Engineer: The target is ribosomal protein S18 acetylase RimI from Myroides.

Target sequence: MTIRNAVSADIPQLQLIYQQQFQALQAYQPDYFKADLPAIDFLQETIDADDCEFIIAEDKGIIIGMVALFIEETLPYECFVPHRYLNFADIYVVPSYRNQAIGRQLIAEVKRWAATKKVDYIELLVLKQNVQAYELYLREAFEPVHTVMRYTIK

Starting binder: GLKPNSDEWFEKFLPNFLDYFKKHPKKEVKRYFRRVLFRGERFGEDWSDELWWALREIVAVDESVDDEEFERLLRKLLLHFIRAMGKKYFN

Backbone model:
Amino acid sequence: MTIRNAVSADIPQLQLIYQQQFQALQAYQPDYFKADLPAIDFLQETIDADDCEFIIAEDKGIIIGMVALFIEETLPYECFVPHRYLNFADIYVVPSYRNQAIGRQLIAEVKRWAATKKVDYIELLVLKQNVQAYELYLREAFEPVHTVMRYTIK
Amino acid sequence: GLKPNSDEWFEKFLPNFLDYFKKHPKKEVKRYFRRVLFRGERFGEDWSDELWWALREIVAVDESVDDEEFERLLRKLLLHFIRAMGKKYFN
């Protein structure tokens, strides 16, 4: 098993991994997520740019996990303190490879990548139903800073 | 005073947003909004039709477009974008 930055040749497998991740999100909250494939242009631009990255876990030529990372800045609403931060936007490990510390190894790479980028913090969103991921992030020294709450109107 | 979260209230941020994005090459601005478009589609965002069209338009425009036309597209987009993003912070 090897962890590395994605290259253009990985795009077909990245599309399939994203489809699986979208399906998992949809299963958690079917009213709020769609299971669509990402545009190839989005994937190629993410691979090409130096302010973002896909980091992948590969086993014998097959992608078994991935992370999507984007350097972002707080939007210029005048009431916000400016920050440059890493948006830890996506993480997915193929189910048959879970509980083998692959998620923890990918997070270690995220922290290492962030350290080279002069960002103030790493930020992620995790769905309430994804308790296993939430517990992993706590063990990895992430802390909750924000909760989204919803009251549904019929 | 302007009513918080009104269209007029969000319009006061437009100069800051224009200044922020105009400092960057068109290629980088298009890349940023392509990421915004991807996230919105993935998360099924309930954005206005105007925002969806403005995002798709600026992402699709050729980089050789003149600066005046690019700024027009950007301004149209930002009026809707500021409101949509601001809902997360100013409810």
């Amino acid at each position: 098993m090897t962890i590395r930055n994605a290259v253009s040749a990985d795009i077909p497998q990245l599309q399939l991994i994203y489809q699986q991740q979208f399906q998992a999100l949809q299963a958690y909250q079917p009213d709020y997520f769609k299971a669509d494939l990402p545009a190839i242009d989005f994937l190629q631009e993410t691979i090409d740019a130096d302010d973002c990255e896909f980091i992948i876990a590969e086993d014998k030529g097959i992608i078994i996990g991935m992370v999507a990372l984007f350097i972002e800045e707080t939007l210029p609403y005048e009431c916000f303190v400016p920050h440059r931060y890493l948006n830890f936007a996506d993480i997915y490990v193929v189910p048959s490879y879970r509980n083998q510390a692959i998620g923890r190894q990918l997070i270690a790479e995220v922290k290492r990548w962030a350290a080279t980028k002069k960002v103030d913090y790493i930020e992620l969103l995790v769905l309430k139903q994804n308790v296993q991921a939430y517990e992993l992030y706590l063990r990895e020294a992430f802390e909750p800073v924000h909760t989204v709450m919803r009251y549904t109107i019929k | 005073g302007l009513k918080p979260n009104s269209d007029e209230w969000f319009e006061k941020f437009l100069p800051n947003f224009l200044d922020y994005f105009k400092k960057h090459p068109k290629k980088e601005v298009k890349r940023y909004f392509r990421r915004v478009l991807f996230r919105g589609e993935r998360f099924g965002e309930d954005w206005s039709d105007e925002l969806w069209w403005a995002l798709r338009e600026i992402v699709a425009v050729d980089e050789s477009v003149d600066d005046e036309e690019f700024e027009r597209l950007l301004r149209k987009l930002l009026l809707h974008f500021i409101r949509a993003m601001g809902k997360k912070y100013f409810n």

Every structure and binding verdict here comes from computation, not experiment.

Rate binder changes F38L+M85F: do they help, hurt, or stay neutral?

Analyst: They hurt predicted binding. Originally, binder F38 nestles among target Y18, F22, P38 and F42, while M85 touches target L75. The variant cannot be placed reliably, so its contacts offer no explanation. The starting binder remains the current lead.

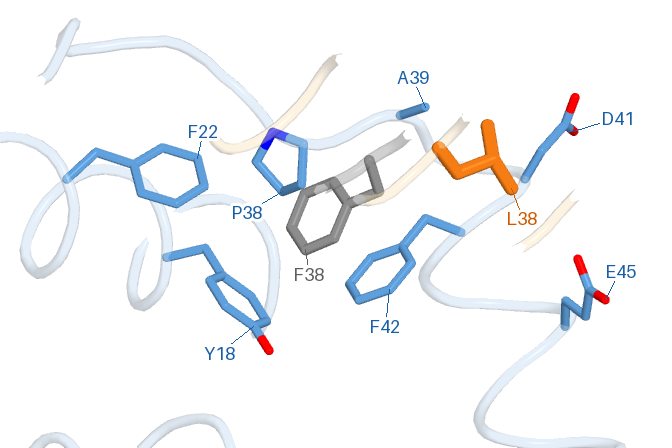
F38L near target Y18, F22, P38 and F42, with the old side chain gray, the new orange and target residues blue. Here and below, any dashes link polar atoms that lie close in one sampled model; the description keeps to bonds found in a majority of the models.

Engineer: What does H24K+R39Y do to affinity?

Analyst: It raises predicted affinity greatly, making this the current lead. Binder loop position 24, previously without a stable partner, gains a salt bridge to target E73. Position 39 trades its bridge to target E72 for hydrogen bonds to Y18 and D90 and packing against F42, F70 and A89. Tyrosine plausibly suits that greasy patch with polar edges, though either change could contribute.

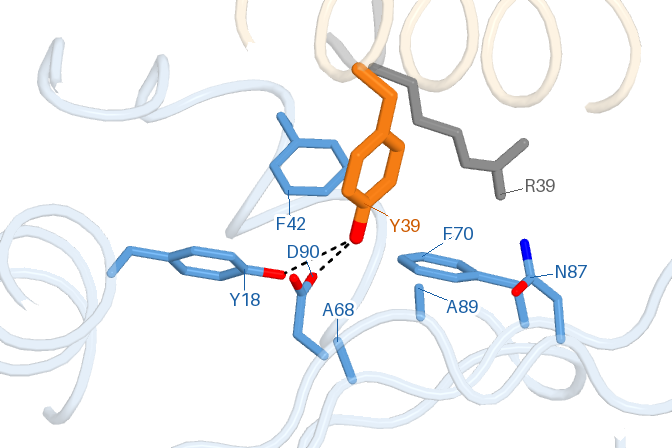
R39Y among target Y18, F42, F70, A89 and D90.

Engineer: Does F81G+I82V favour binding or disfavour it?

Analyst: The prediction disfavours it. In the binder's fourth helix, glycine removes the ring touching target L75. Valine keeps the backbone hydrogen bond to target Y77 but loses the packing there, as does binder M85. The smaller residues probably leave this target loop poorly covered.

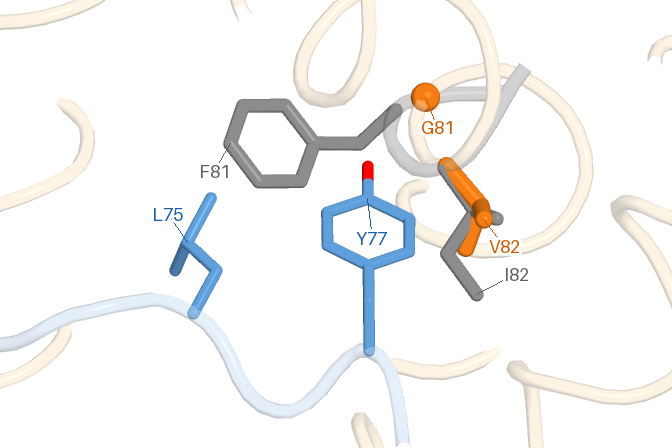
F81G+I82V beside target L75 and Y77.

Engineer: Briefly: Y20F+F43R and binding?

Analyst: Predicted binding improves, and this becomes the current lead. Binder position 20 loses its hydrogen bond to target E73 but still rests against E73 and P76. Arginine at 43 meets target F33, as phenylalanine does. These contacts don't explain the gain.

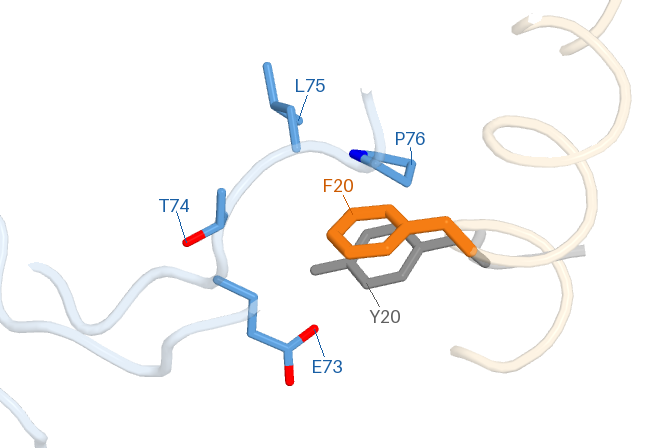
Y20F beside target E73 and P76.

Engineer: How would you rate F20Q+I82L?

Analyst: It hurts predicted binding badly. Glutamine hydrogen-bonds to target E73 and still touches P76, but binder K24 loses its E73 salt bridge and binder N16 leaves P76. Leucine preserves the contacts with target Y77, so suspicion falls on the missing ring, without proof.

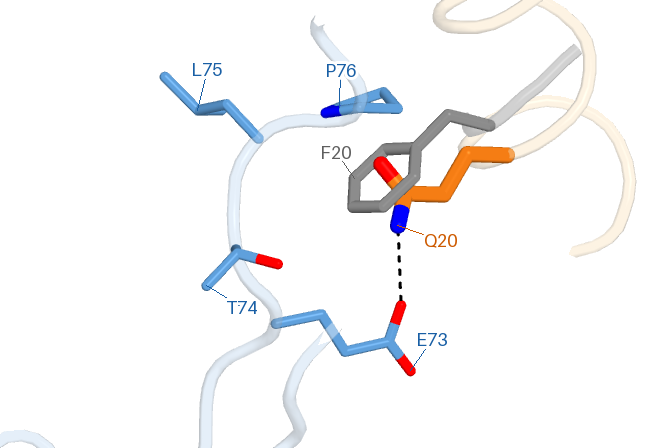
F20Q beside target E73 and P76.

Engineer: What happens to affinity with F17V+R35S+Y39V?

Analyst: It is predicted to fall sharply. In the current lead, binder F17 covers target L75, P76 and Y77, R35 pairs with target E72, and Y39 fills the patch around target F70. Shrinking all three probably removes too much, but no dependable bound arrangement emerges to confirm that.

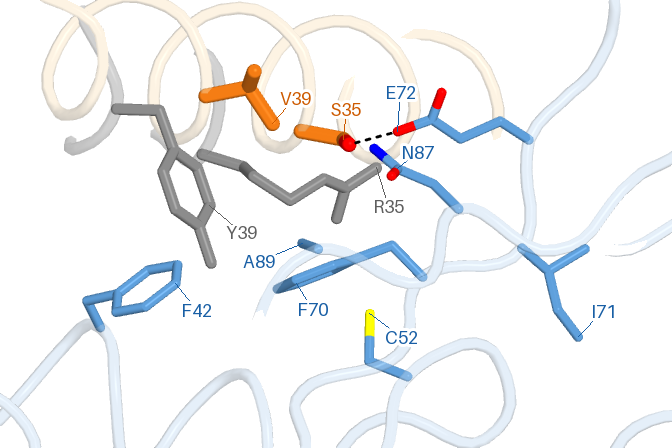
Y39V+R35S near target F42, F70, E72 and A89.

Engineer: Is F20R+F38Y favourable or unfavourable?

Analyst: Unfavourable, as modelled. Arginine adds a salt bridge to target E73 and a hydrogen bond to the T74 backbone. However, tyrosine at 38 loses target Y18 and F22, retaining P38 and F42, and binder R34 slips off F42. The added hydroxyl may fit this aromatic cluster poorly.

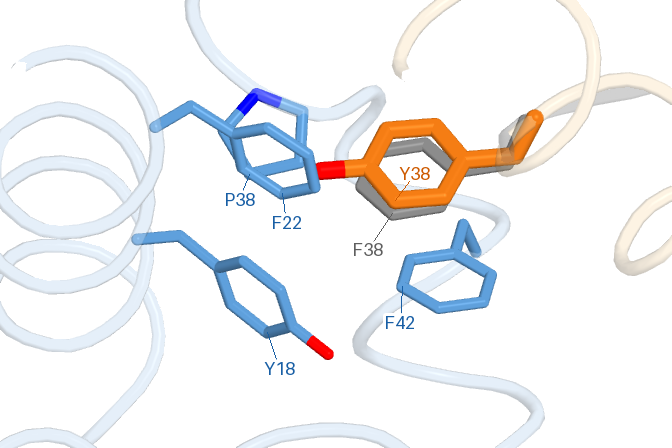
F38Y among target Y18, F22, P38 and F42.

Engineer: In short: Y39D+E41W and binding?

Analyst: Predicted binding is severely impaired. Aspartate loses all of the tyrosine's stable contacts, while tryptophan, like the glutamate it replaces, only grazes the target. A short acid probably cannot fill the patch and may be repelled by target D90.

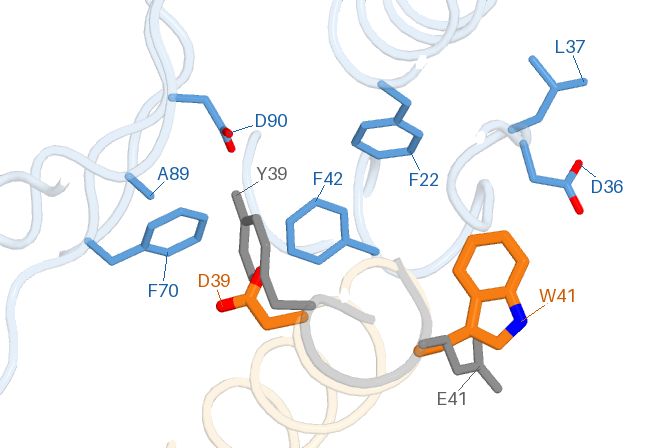
Y39D+E41W with target D36, F42, F70 and D90.

Engineer: Rate Y39A+E41M+R43M: helpful, harmful, or neutral?

Analyst: Harmful, by prediction. Alanine gives up the tyrosine's contacts and the binder shifts. Its M41 reaches target L25, and position 43 moves from target F33 to L125, V126 and L127. Binder E63 also approaches the like-charged target E45. The new packing apparently falls short of compensating.

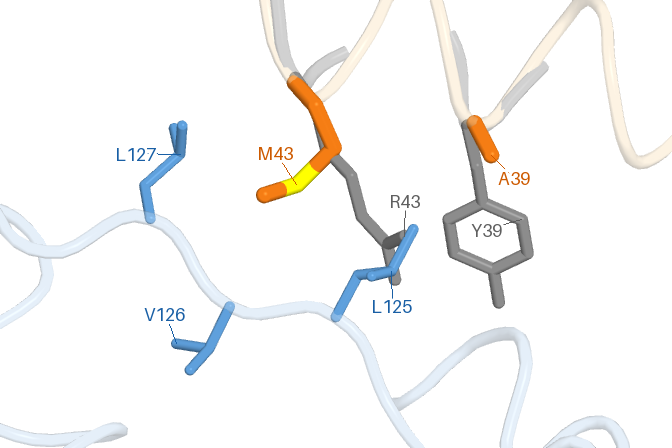
Y39A+R43M near target L125, V126 and L127, with the old binder laid onto the new pose.

Engineer: What does R43M+M85L do to affinity?

Analyst: It lowers computed affinity. Methionine at 43 keeps contact with target F33 but lacks the charge. Leucine at 85 retains target Y77 and loses L75, although binder F20 now reaches L75. Either change could be responsible.

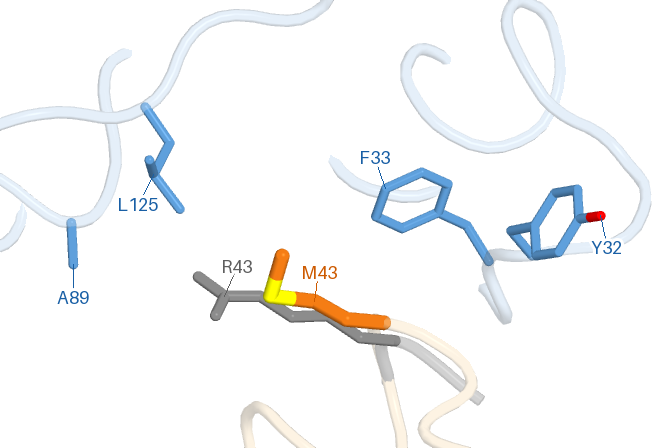
R43M near target Y32 and F33.

Engineer: Does W9R+R34H+R42Y favour binding or disfavour it?

Analyst: Neither, the prediction suggests, so the current lead stays. Binder position 9 has no lasting contact in this comparison. Histidine turns the salt bridge to target E45 into a hydrogen bond. Tyrosine keeps target F22 but loses hydrogen bonds to the backbone of K34, D36 and L37. Why these losses cost so little is unclear.

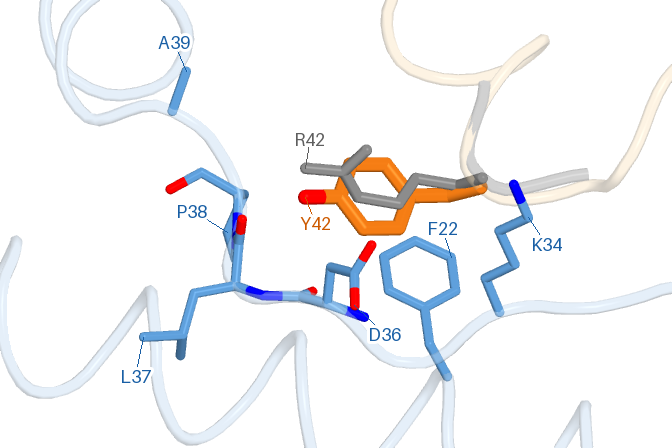
R42Y beside target F22, K34, D36 and L37.

Engineer: Briefly: F10V+F13E+K22L and binding?

Analyst: Modelled binding improves, and all three changes enter the current lead. In the binder's first helix, positions 10 and 22 make no consistent target contact before or after. Glutamate at 13 still leans on target Y77 and swaps packing against E78 for a hydrogen bond to its backbone. That bond may offset the neighbouring negative charges, but no change is isolated.

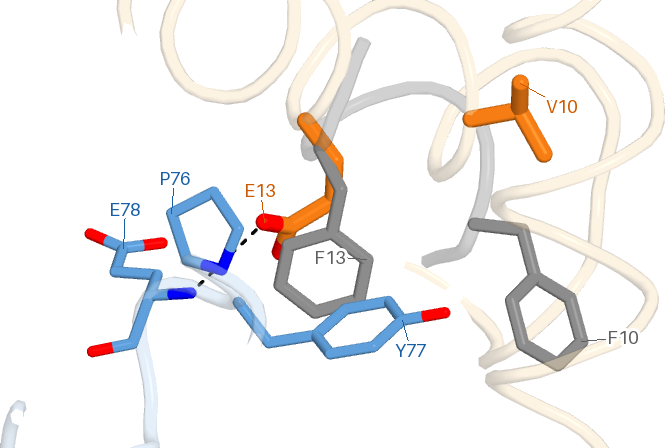
F13E+F10V with target P76, Y77 and E78.

Engineer: Does E13Q+Y32F help, hurt, or stay neutral?

Analyst: It is predicted to be neutral and isn't kept. Glutamine preserves the hydrogen bond to target E78's backbone without the like charge, and binder K12 and N16 gain contact with target E78 and P76, respectively. Either ring at 32 merely brushes the target. Position 13 seems not to need an acid.

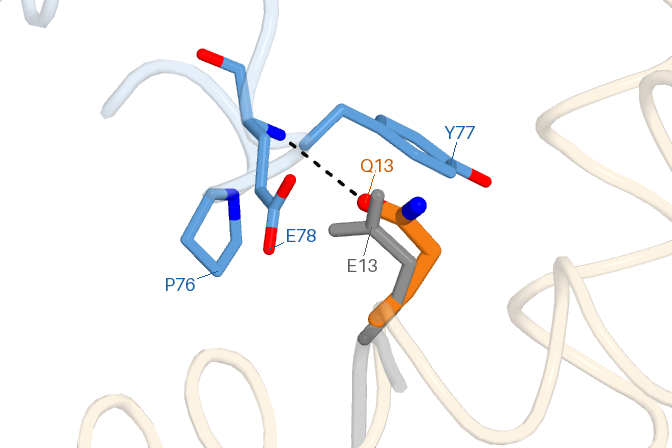
E13Q beside target P76, Y77 and E78.

Engineer: How does F81Y+M85T affect affinity?

Analyst: It lowers expected affinity. Both binder positions still touch target L75, and threonine keeps target Y77 while adding a hydrogen bond to it. The contacts leave the decline unexplained.

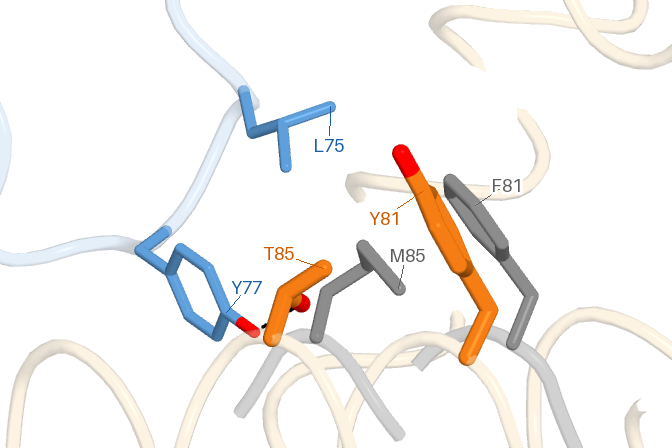
M85T+F81Y beside target L75 and Y77.

Engineer: Does E13Q+F81Y favour binding or disfavour it?

Analyst: Neither, as computed, so the current lead stands. Glutamine again holds target E78's backbone, and tyrosine maintains contact with target L75. Since F81Y is tolerated here, M85T is the likelier liability in the previous variant, perhaps because short, polar threonine covers the loop less snugly.

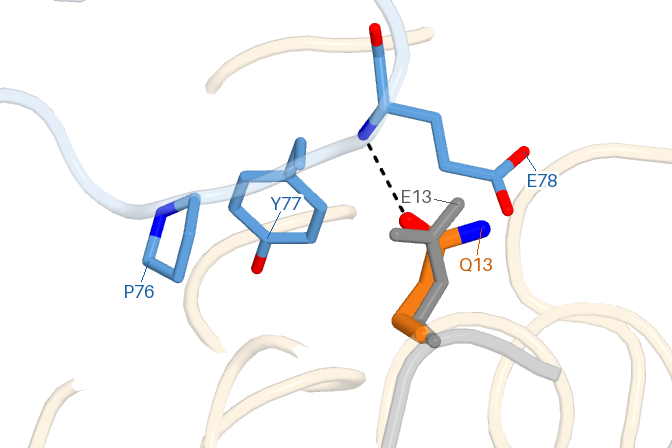
E13Q near target Y77 and E78.

Engineer: In brief: F17V+R31K and binding?

Analyst: Predicted binding suffers greatly. Valine keeps target P76 and Y77 but loses L75. Lysine keeps the salt bridge to target D51 but loses A49. Despite gains elsewhere, binder G86 also loses its backbone hydrogen bond to target Y77. The ring at 17 may help seat that loop, though R31K could share the blame.

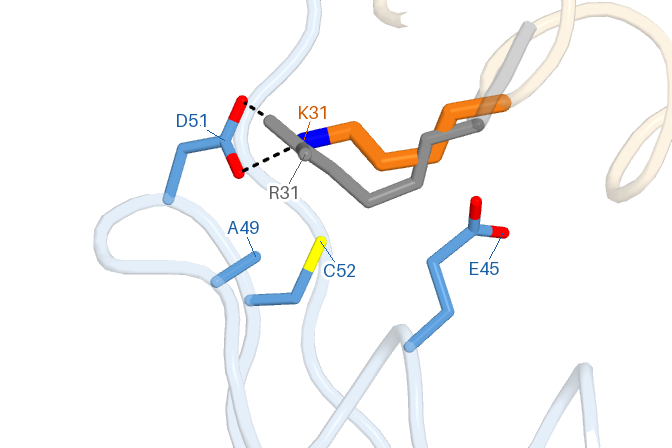
R31K near target E45, A49 and D51.

Engineer: Rate N16V+R42M: helps, hurts, or neutral?

Analyst: Neutral in the prediction, and not retained. Valine firms up a glancing contact with target P76. Methionine loses the hydrogen bonds to target D36 and L37, but keeps F22 and the backbone bond to K34, and adds A35. Fresh packing may balance the losses here and elsewhere.

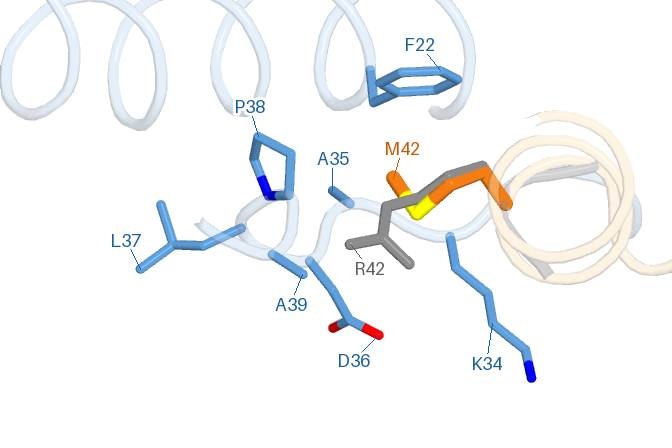
R42M beside target F22, K34, A35 and D36.

Engineer: Which design is best overall?

Analyst: The one carrying F10V+F13E+Y20F+K22L+H24K+R39Y+F43R. Its interface is confidently modelled, and it is predicted to bind far better than the start.

Its sequence: GLKPNSDEWVEKELPNFLDFFLKKPKKEVKRYFRRVLFYGERRGEDWSDELWWALREIVAVDESVDDEEFERLLRKLLLHFIRAMGKKYFN

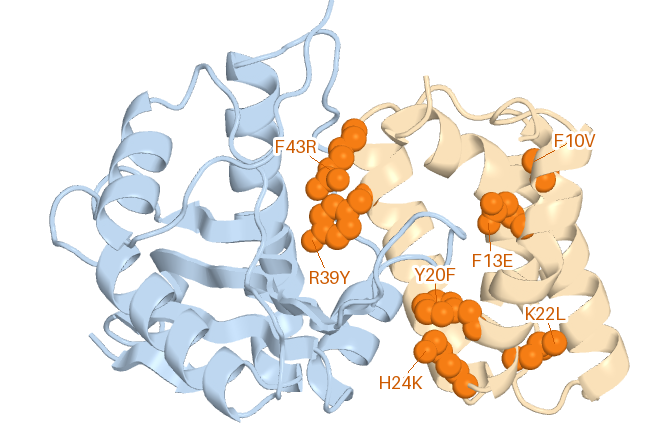
The final complex, with the target pale blue, the binder pale orange and side chains differing from the start as orange spheres.

Engineer: What does this target want from a binder?

Analyst: The predictions favour covering two patches. On the binder's second helix, phenylalanine at 38 and tyrosine at 39 engage target Y18, F22, F42 and F70, with the tyrosine also bonding to D90. Around target L75 to F80, they favour binder rings at 17, 20 and 81, isoleucine at 82 and methionine at 85, with backbone hydrogen bonds to target Y77. Positive binder residues at 24, 31, 34 and 35 pair with target E73, D51, E45 and E72, respectively.

Binder position 13 accepts glutamate or glutamine, and 34 and 42 tolerate some variation. The predictions argue against shrinking 17, 39 or 81, replacing the ring at 20 with a flexible polar chain, or disturbing F38 and M85. Because the changes come in groups, each single-position preference remains an inference.